User: The target is indole-3-glycerol-phosphate synthase from Campylobacter.

Target sequence: MKILGDELIKFEPLYLCKSEDEISSSRQNLFKFDRNFIKRALEVGASFSVFVTNANEAIIANAAGAKFIIADIDIAKDLAKIAESYLFDALIAVLIKDESELAQLAKFNIDAAILPNAIKE

Starting antibody Fv: VH: QVQLVQSGAEVKKPGSSVKVSCKASGGYFSFSVISWVRQAPGQGLEYLGEVIPIFDEINYNKKFKGRVTITADKSTSTAYMELSSLRSEDTAVYYCARRRFMPFYLGGSEYYWGQGTMVTVSS VL: DVVMTQSPLSLPVTLGQPASISCRSSQSLVDSDGYTYLNWFQQRPGQSPRRLIYKASRRASGVPDRFSGSGSGTDFTLKISRVEAEDVGVYYCMQDFQSPYTFGQGTKLEIK

Co-folded model of the target and the binder:
């Protein structure tokens, strides 16, 4: 399991984009699943990660080249099975509040835990 | 421990406005969903809307569209609800409630409520 | 808007006996993710509401296991296996499937 946002572990920050014009080819872009945001990221050759709310969004985001696919725990557990079956390149991730949640997460086949410190505005 | 502390009771005249604050302590305010719900005396619960501070995302109950304004200040961990053009039927206890933006299975069931703010609209 | 209808609206119960509250929605609360977006809240006299159940059947943290939720689609039930004195209050179902989120009318639980 990768951990983003812990001071002991090197990580690339995820930069939150609230509009298409904030998407930059110089950093890891983060946004809610949106077809236009994804199109913009692809047009400028930008790396991106997405928040998703269902499996269809996750399947599309992986096929489009997302690095992290972030979901709530219920959806992420289902996505982890899909990602294993279809050999996703994208990593299935969950946002956690602090390191106390890592042990609870450890029983699930999820690729990454993201702490709030990993997300920049 | 997560706590939500609301501003004090208010008495208002019809046609005026009220702004209720909801200060969060404990937990990560930006990754919260802060909802507003009211309860008229002896009545049930009614949803007004919510804010998700990390996205500056606001969703309103369209019944109140044009009269309600919901905002959040991440620097003070405070959400606000303003209701304008007050009528006597707006007399109610106004609650804020907080949950996580993306629930975590064992800890993501948390749903905290403020103590409520009584707003009385009378002439 | 999704209309939520509770029954009964008043529920006198003998201490130690089971209680059951029904909630019906005007449309299905099952989303494309397969989950059912139905909550149960408890409001004790003079207190703020507290969530008991989410996603129709999941007990919230710190809620006693005598509380259980069931149902899918449009018909939902909250059960209390053995009513205690502290269970007195008003119980609300709420859908968070579609904005605006809406509550049932409430069911007042009393010890008779």
């Amino acid at each position: 399991m990768k951990i983003l946002g812990d001071e002991l572990i090197k990580f690339e920050p995820l930069y939150l984009c609230k509009s298409e014009d904030e998407i930059s080819s110089s950093r890891q872009n983060l946004f809610k699943f949106d077809r236009n945001f994804i199109k913009r990221a692809l047009e400028v050759g930008a790396s991106f990660s997405v928040f998703v709310t269902n499996a269809n969004e996750a399947i599309i985001a992986n096929a489009a080249g997302a690095k992290f696919i972030i979901a709530d725990i219920d959806i992420a557990k289902d996505l982890a099975k899909i990602a294993e079956s279809y050999l996703f390149d994208a990593l299935i991730a969950v946002l956690i509040k602090d390191e106390s949640e890592l042990a609870q997460l450890a029983k699930f086949n999820i690729d990454a835990a993201i702490l709030p410190n990993a997300i920049k505005e | 421990q997560v706590q939500l502390v609301q501003s004090g009771a208010e008495v208002k005249k019809p046609g005026s406005s009220v702004k209720v604050s909801c200060k969060a302590s404990g937990g990560y305010f930006s990754f919260s969903v802060i909802s507003w719900v009211r309860q008229a005396p002896g009545q049930g619960l009614e949803y007004l809307g919510e804010v998700i501070p990390i996205f500056d995302e606001i969703n309103y109950n369209k019944k109140f569209k044009g009269r309600v304004t919901i905002t959040a200040d991440k620097s003070t961990s405070t959400a606000y609800m303003e209701l304008s053009s007050l009528r006597s039927e707006d007399t109610a206890v106004y609650y804020c409630a907080r949950r996580r933006f993306m629930p975590f299975y064992l800890g993501g069931s948390e749903y905290y409520w403020g103590q409520g703010t009584m707003v009385t609209v009378s002439s | 808007d999704v209309v939520m209808t509770q029954s009964p609206l008043s529920l006198p119960v003998t201490l130690g006996q089971p209680a059951s509250i029904s909630c019906r929605s005007s449309q299905s609360l099952v989303d494309s993710d397969g989950y059912t977006y139905l909550n149960w809240f408890q409001q004790r006299p003079g207190q703020s509401p507290r969530r008991l159940i989410y996603k129709a059947s999941r007990r919230a943290s710190g809620v006693p296991d005598r509380f259980s939720g069931s149902g899918s689609g449009t018909d939902f039930t909250l059960k209390i296996s053995r009513v205690e004195a502290e269970d007195v209050g008003v119980y609300y179902c709420m859908q968070d499937f579609q904005s605006p989120y809406t509550f049932g009318q409430g069911t007042k639980l009393e010890i008779k």

Advisor: All structures and binding outcomes here are computed predictions, not measurements.

User: Numbering runs sequentially along each chain; H: and L: mark the binder's heavy and light chains, and target residues have no prefix. The first step makes H:R100->V, H:F101->Y and H:F104->M in CDR-H3. H:R100 forms a salt bridge with E101 and a hydrogen bond to the L95 backbone, H:F101 touches F51, and H:F104 lies among I73, V94, I96 and their neighbors. What happens?

Advisor: The design ranks far lower than the start, which is kept. H:Y101 still meets F51 and H:M104 retains most contacts, but H:V100 has no lasting partner. Losing arginine's polar links is a plausible cause, though the mutations are not separated.

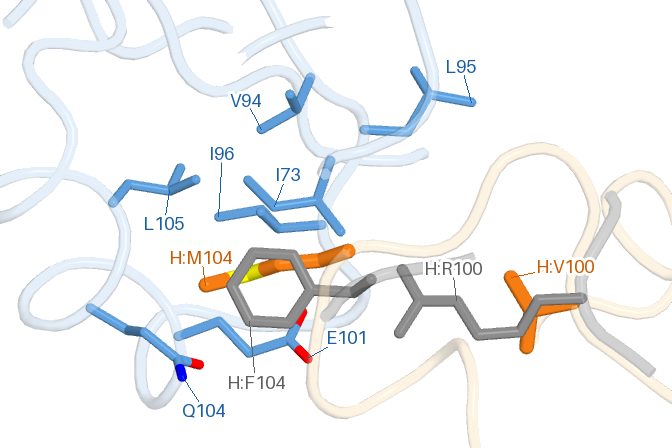
H:F104->M and H:R100->V near I73, L95 and E101, with old side chains gray, new ones orange and target residues blue. These views use one predicted model apiece and draw its polar contacts as dashes; the text goes by what most predictions agree on, which may be fewer bonds.

User: What about H:R100->K and H:F104->T, with L:R58->V in CDR-L2, where arginine pairs with D74?

Advisor: This scores far below the start and is dropped. None of the new residues holds a stable contact, and L:Y35 stops resting against D74. Lysine does not preserve the E101 bridge here, suggesting that arginine's reach or shape matters alongside its charge.

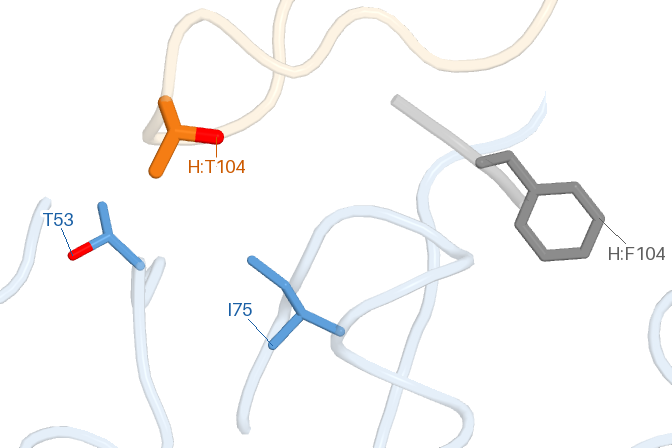
H:F104->T with T53 and I75, the old binder overlaid on the new pose.

User: Next come H:I58->V, H:P103->N and L:Y37->Q. Of the old residues, only H:P103 engages the target, through a backbone-to-backbone hydrogen bond with I73.

Advisor: The combination ranks higher and becomes the best design so far. H:N103 keeps the I73 bond and adds one from its backbone to D72, probably because it has the amide hydrogen that proline lacks. H:V58 and L:Q37 stay out of contact, while L:D33 now meets N54 and bonds to the A55 backbone. All three mutations carry forward, with no way to divide the credit.

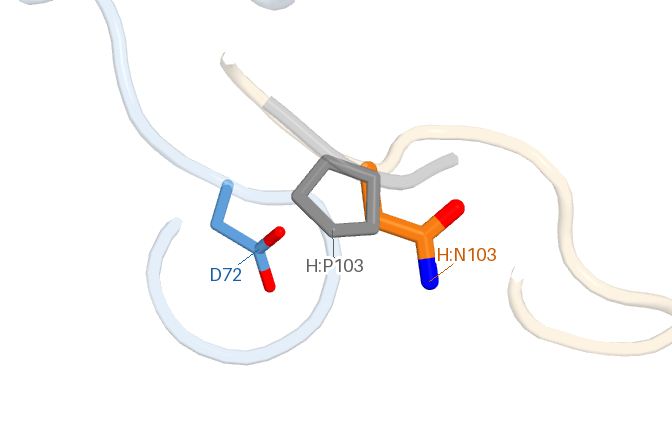
H:P103->N beside D72.

User: How do H:Y28->F, H:F31->V and H:Y105->M fare on that design? In CDR-H1, H:Y28 touches P116 and H:F31 covers L95, P116 and I119. H:Y105 only grazes E101 and Q104.

Advisor: They are predicted to be damaging and are set aside. H:F28 keeps P116 and H:M105 finds I73, but H:V31 merely brushes L95. Valine seems too short to cover that hydrophobic patch.

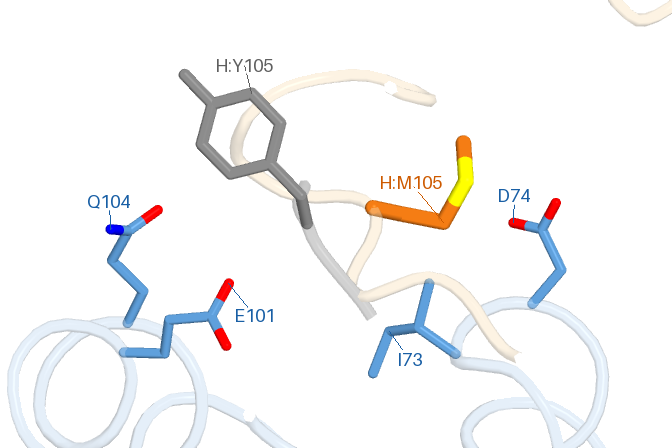
H:Y105->M near I73, E101 and Q104.

User: Consider H:I54->M in CDR-H2, with L:S32->Y and L:D33->L in CDR-L1. H:I54 rests on L16, L:S32 skims N54, and L:D33 touches N54 and I75 and bonds to the A55 backbone, close to the like-charged D78.

Advisor: By the model, this is much less likely to bind than the best design so far. H:M54 adds F51, and L:Y32 bonds to the T53 and A55 backbones, but L:L33 keeps only I75. Losing aspartate's hydrogen bond may outweigh the gains.

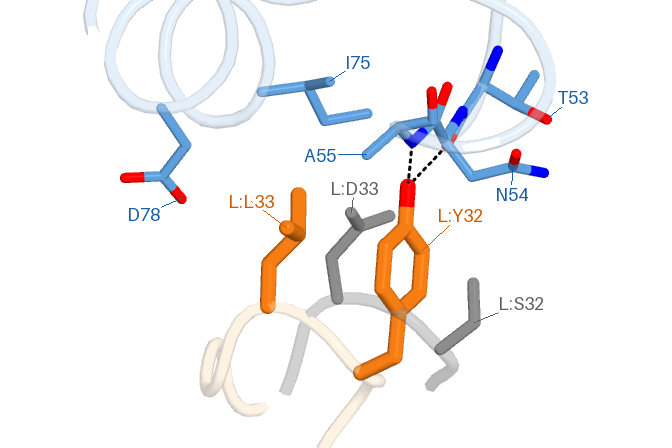
L:D33->L and L:S32->Y near T53, N54, A55 and I75.

User: And H:N103->Y, L:D33->Q and L:Y35->K? H:N103 bonds to D72 and I73, and L:D33 to A55. L:Y35 lies against D74, I75 and D78, bonding to the D74 backbone and to D78.

Advisor: The result is inferior by the score, so none is kept. H:Y103 shifts to F51 and A71, trading its backbone bonds for one with L95. L:Q33 makes only glancing contacts, and L:K35 just touches D74. The lost hydrogen bonds on both chains probably contribute.

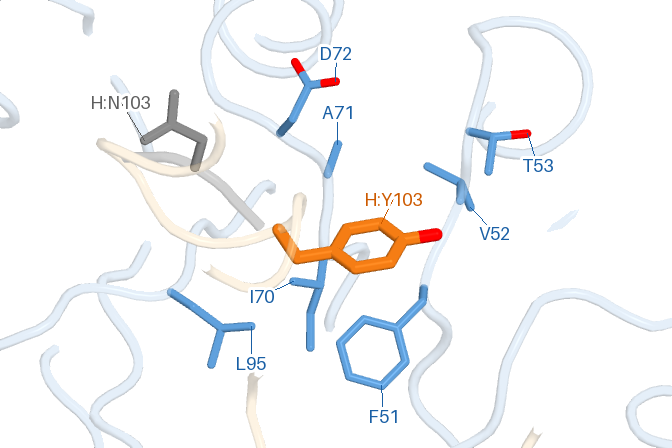
H:N103->Y near F51, A71, D72 and L95, the old binder overlaid on the new pose.

User: Take H:F101->Y, H:M102->K and H:E110->W, all in CDR-H3. H:F101 meets F51, H:M102 nestles against F51, I70 and A71, and H:E110 pairs with K97.

Advisor: That ranks far below the best design so far. H:K102 moves to T53, H:Y101 only grazes K32, and the K97 bridge disappears, as do H:N103's bonds to D72 and I73. Putting a charge into a hydrophobic site may displace the loop.

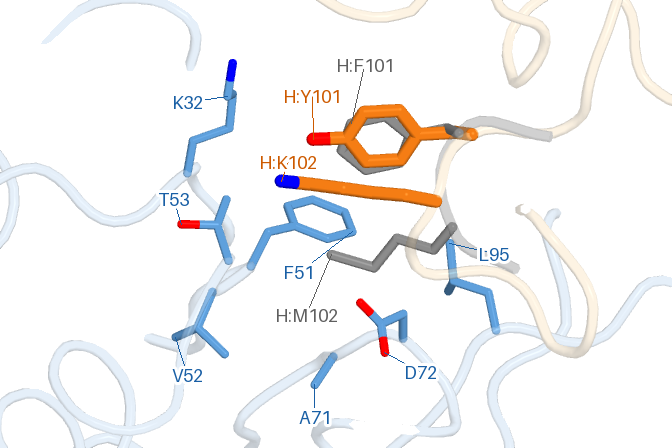
H:M102->K and H:F101->Y near K32, F51, T53 and A71.

User: What does L:D33->F do alone? It replaces the aspartate that bonds to A55 and sits near D78.

Advisor: It is predicted to be highly damaging, so aspartate stays. The ring contacts N54, A55, I75 and D78 but cannot make the backbone hydrogen bond, and L:Y35 loses I75. Removing a like-charge pairing apparently does not make up for that.

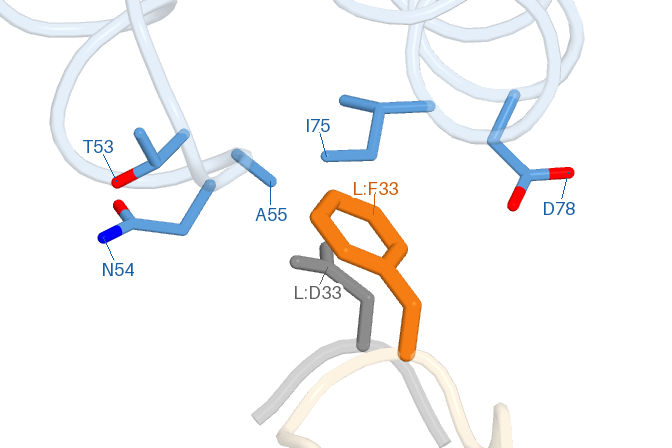
L:D33->F among N54, A55, I75 and D78.

User: And L:D33->T, at that same position beside N54, A55 and I75?

Advisor: Threonine scores far below the best design so far. It touches only I75, and L:Y35 loses both I75 and its bond to the D74 backbone. A hydroxyl seems unable to replace the carboxylate, which may also help position the loop.

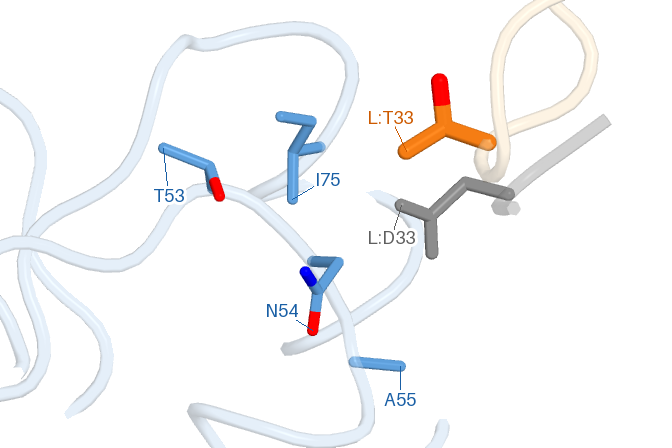
L:D33->T near N54, A55 and I75.

User: The next step combines H:I54->L, H:F55->V and L:Y35->R. H:I54 touches L16, H:F55 spans L16, K32 and F51, and L:Y35 engages D74, I75 and D78.

Advisor: By the score it is far inferior, and it is discarded. H:L54 adds F51 and I119, and L:R35 forms a salt bridge with D78 but loses I75. H:V55 retains only K32. The new contacts may not compensate for the broad packing of the aromatic rings.

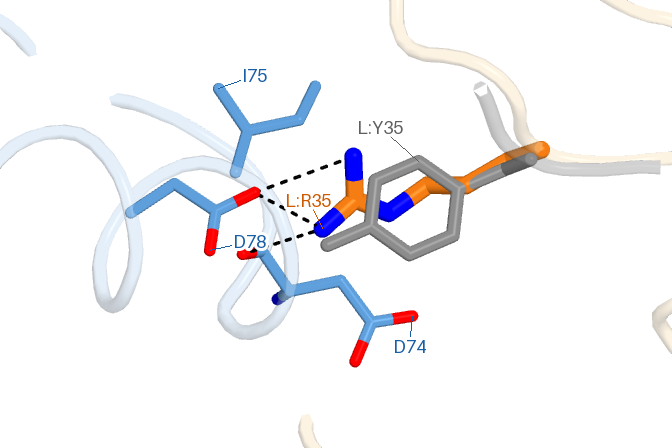
L:Y35->R beside D74, I75 and D78.

User: What of H:F31->Y, H:F55->W and H:M102->W? H:F31 covers L95, P116 and I119, while H:F55 and H:M102 both border F51.

Advisor: These rank much lower than the best design so far. H:W55 adds the target's F31, but H:Y31 loses L95, and H:W102 exchanges I70 and A71 for L95. H:F101 leaves F51 and H:N103 loses its I73 bond, suggesting that the extra bulk crowds CDR-H3.

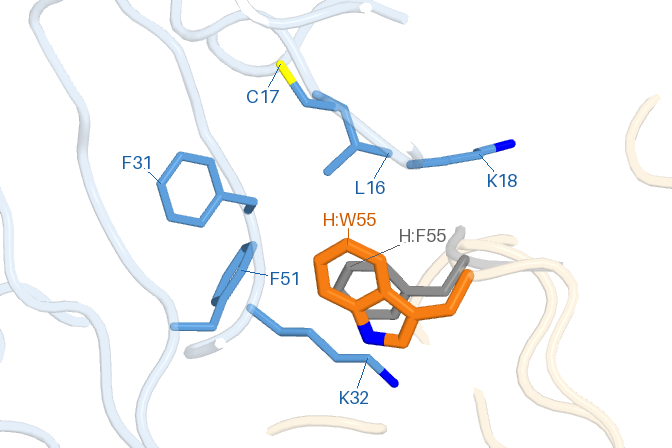
H:F55->W among the target's L16, F31, K32 and F51.

User: Now take H:E57->D, H:L106->V and L:Y35->D. H:E57 pairs with K32, H:L106 touches Q104 and F108, and L:Y35 bonds to D74 and D78.

Advisor: The model makes binding much less likely, so these are not adopted. H:D57 keeps its bridge, H:V106 moves to D74, and L:D35 disengages, plausibly repelled by D74 and D78. The bridges from H:D56 to K18 and H:E110 to K97 also vanish.

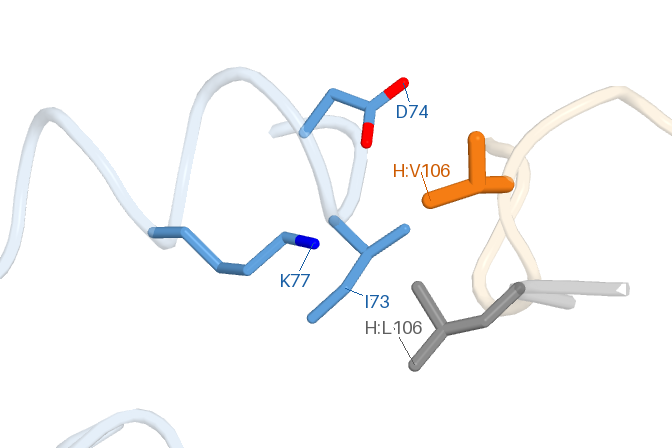
H:L106->V near I73, D74 and K77, the old binder overlaid on the new pose.

User: How does L:D33->V compare with the aspartate that contacts N54, A55 and I75?

Advisor: It ranks far lower, and aspartate remains. Valine touches only N54, while L:Y35 loses I75 and its D78 bond. Like phenylalanine and threonine, it gives up the A55 hydrogen bond, the likely common cause.

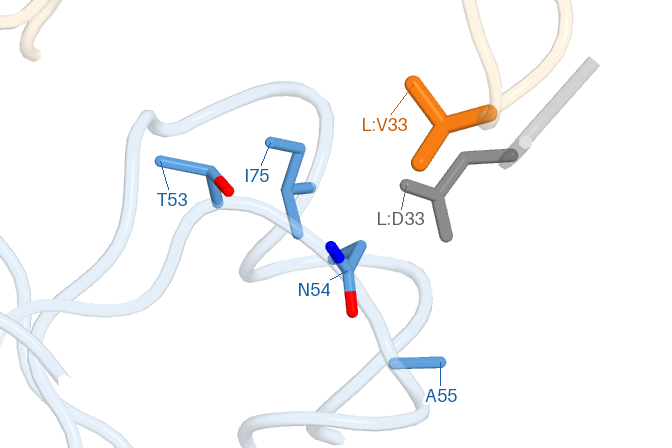
L:D33->V near N54, A55 and I75.

User: What about H:F104->S alone? In the best design so far, the ring lies against V94, L95, I96, K97 and E101.

Advisor: This is predicted to be advantageous and carries forward. H:S104 keeps I96 and hydrogen-bonds to E101. Meanwhile H:Y28 regains K97, and H:M102 swaps I70 for D72. A small hydrogen-bond donor may suit this partly charged site better than a ring. The earlier threonine makes no such bond, but it comes with other mutations, including the loss of H:R100.

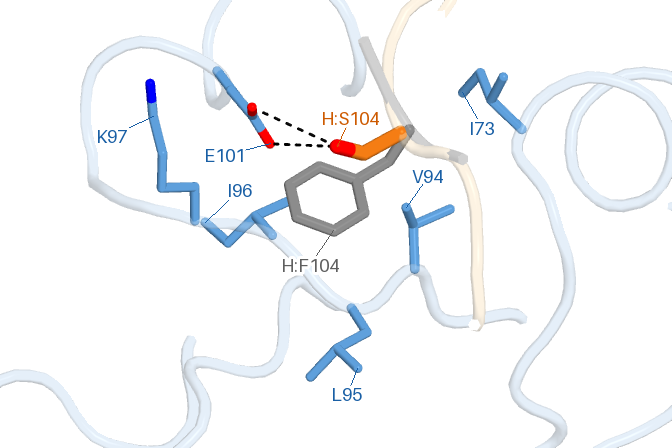
H:F104->S near V94, I96, K97 and E101.

User: On that design come H:Y105->S, L:S32->I and L:Y35->F. H:Y105 brushes I73, E101 and Q104, L:S32 skims N54, and L:Y35 touches I75 and bonds to D74 and D78.

Advisor: They are predicted to be tolerated, scoring about the same, so the best design so far stands. H:S105 remains peripheral, L:I32 settles against N54, and L:F35 touches D74 without the hydrogen bonds. Either the ring matters more than its hydroxyl, or the other mutations offset the loss.

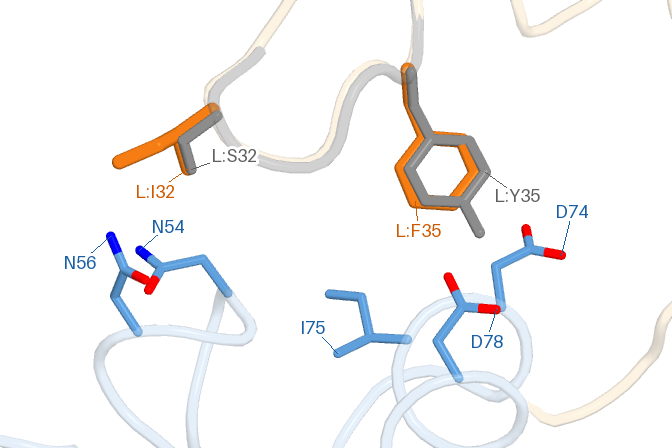
L:Y35->F and L:S32->I near N54, D74, I75 and D78.

User: And H:Y28->Q, H:F55->W and H:M102->I? H:Y28 touches K97 and P116, H:F55 spans L16, K32 and F51, and H:M102 meets F51, A71, D72 and L95.

Advisor: This scores below the best design so far. H:W55 again adds the target's F31, but H:Q28 loses K97 and H:I102 loses A71 and L95. H:R100's bridge to E101 also breaks. Branched isoleucine may fit less well than flexible methionine, though its effect is not isolated.

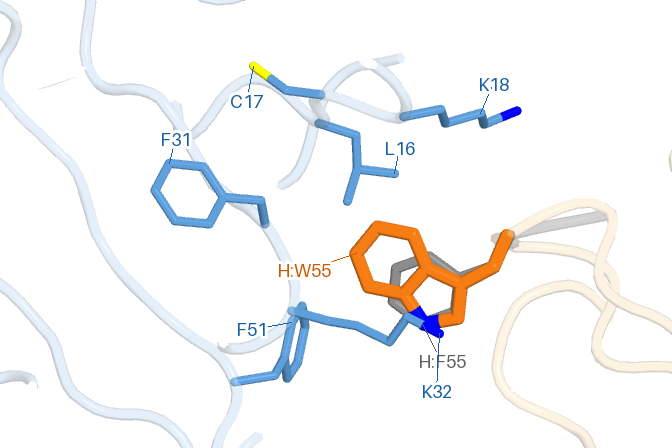
H:F55->W beside the target's L16, F31, K32 and F51.

User: Which design is best overall, and what does this target want from a binder?

Advisor: The best carries H:I58->V, H:P103->N, H:F104->S and L:Y37->Q. It ranks far higher than the start, with a confidently predicted interface.

Final design: VH: QVQLVQSGAEVKKPGSSVKVSCKASGGYFSFSVISWVRQAPGQGLEYLGEVIPIFDEVNYNKKFKGRVTITADKSTSTAYMELSSLRSEDTAVYYCARRRFMNSYLGGSEYYWGQGTMVTVSS VL: DVVMTQSPLSLPVTLGQPASISCRSSQSLVDSDGYTQLNWFQQRPGQSPRRLIYKASRRASGVPDRFSGSGSGTDFTLKISRVEAEDVGVYYCMQDFQSPYTFGQGTKLEIK

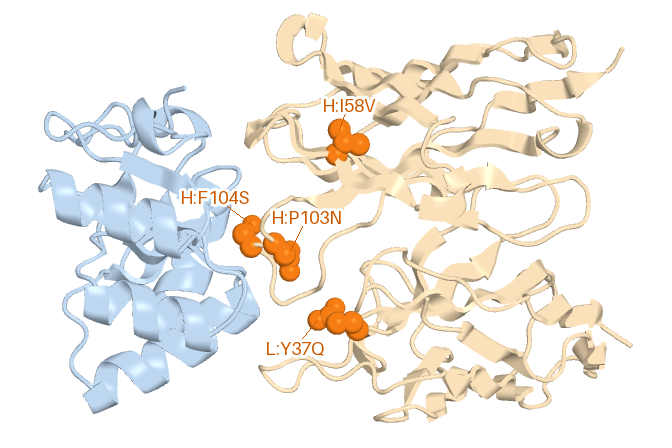
The final complex, with the target pale blue, the binder pale orange and side chains that differ from the start as orange spheres.

The predictions favor well-placed hydrogen bonds over added bulk. Single mutations give the clearest evidence: aspartate at L:33 to bond to the A55 backbone, and a small serine at H:104 to bond to E101.

The other preferences are inferred from combined mutations. In CDR-H3, the predictions favor arginine at H:100 for E101, flexible methionine at H:102 against F51 and A71, and asparagine at H:103, whose backbone bonds to D72 and I73. Aromatic rings suit H:31 over L95, P116 and I119, H:55 and H:101 around F51, and L:35 beside D74, while leucine at H:106 reaches Q104 and F108. The best design also keeps complementary charges: H:D56 with K18, H:E57 with K32, H:K74 with E121, and L:K55 and L:R58 with D74.

The predictions disfavor replacing L:D33, putting charge, bulk or branching at H:102, shrinking H:31 or H:55, and placing a charged residue at L:35.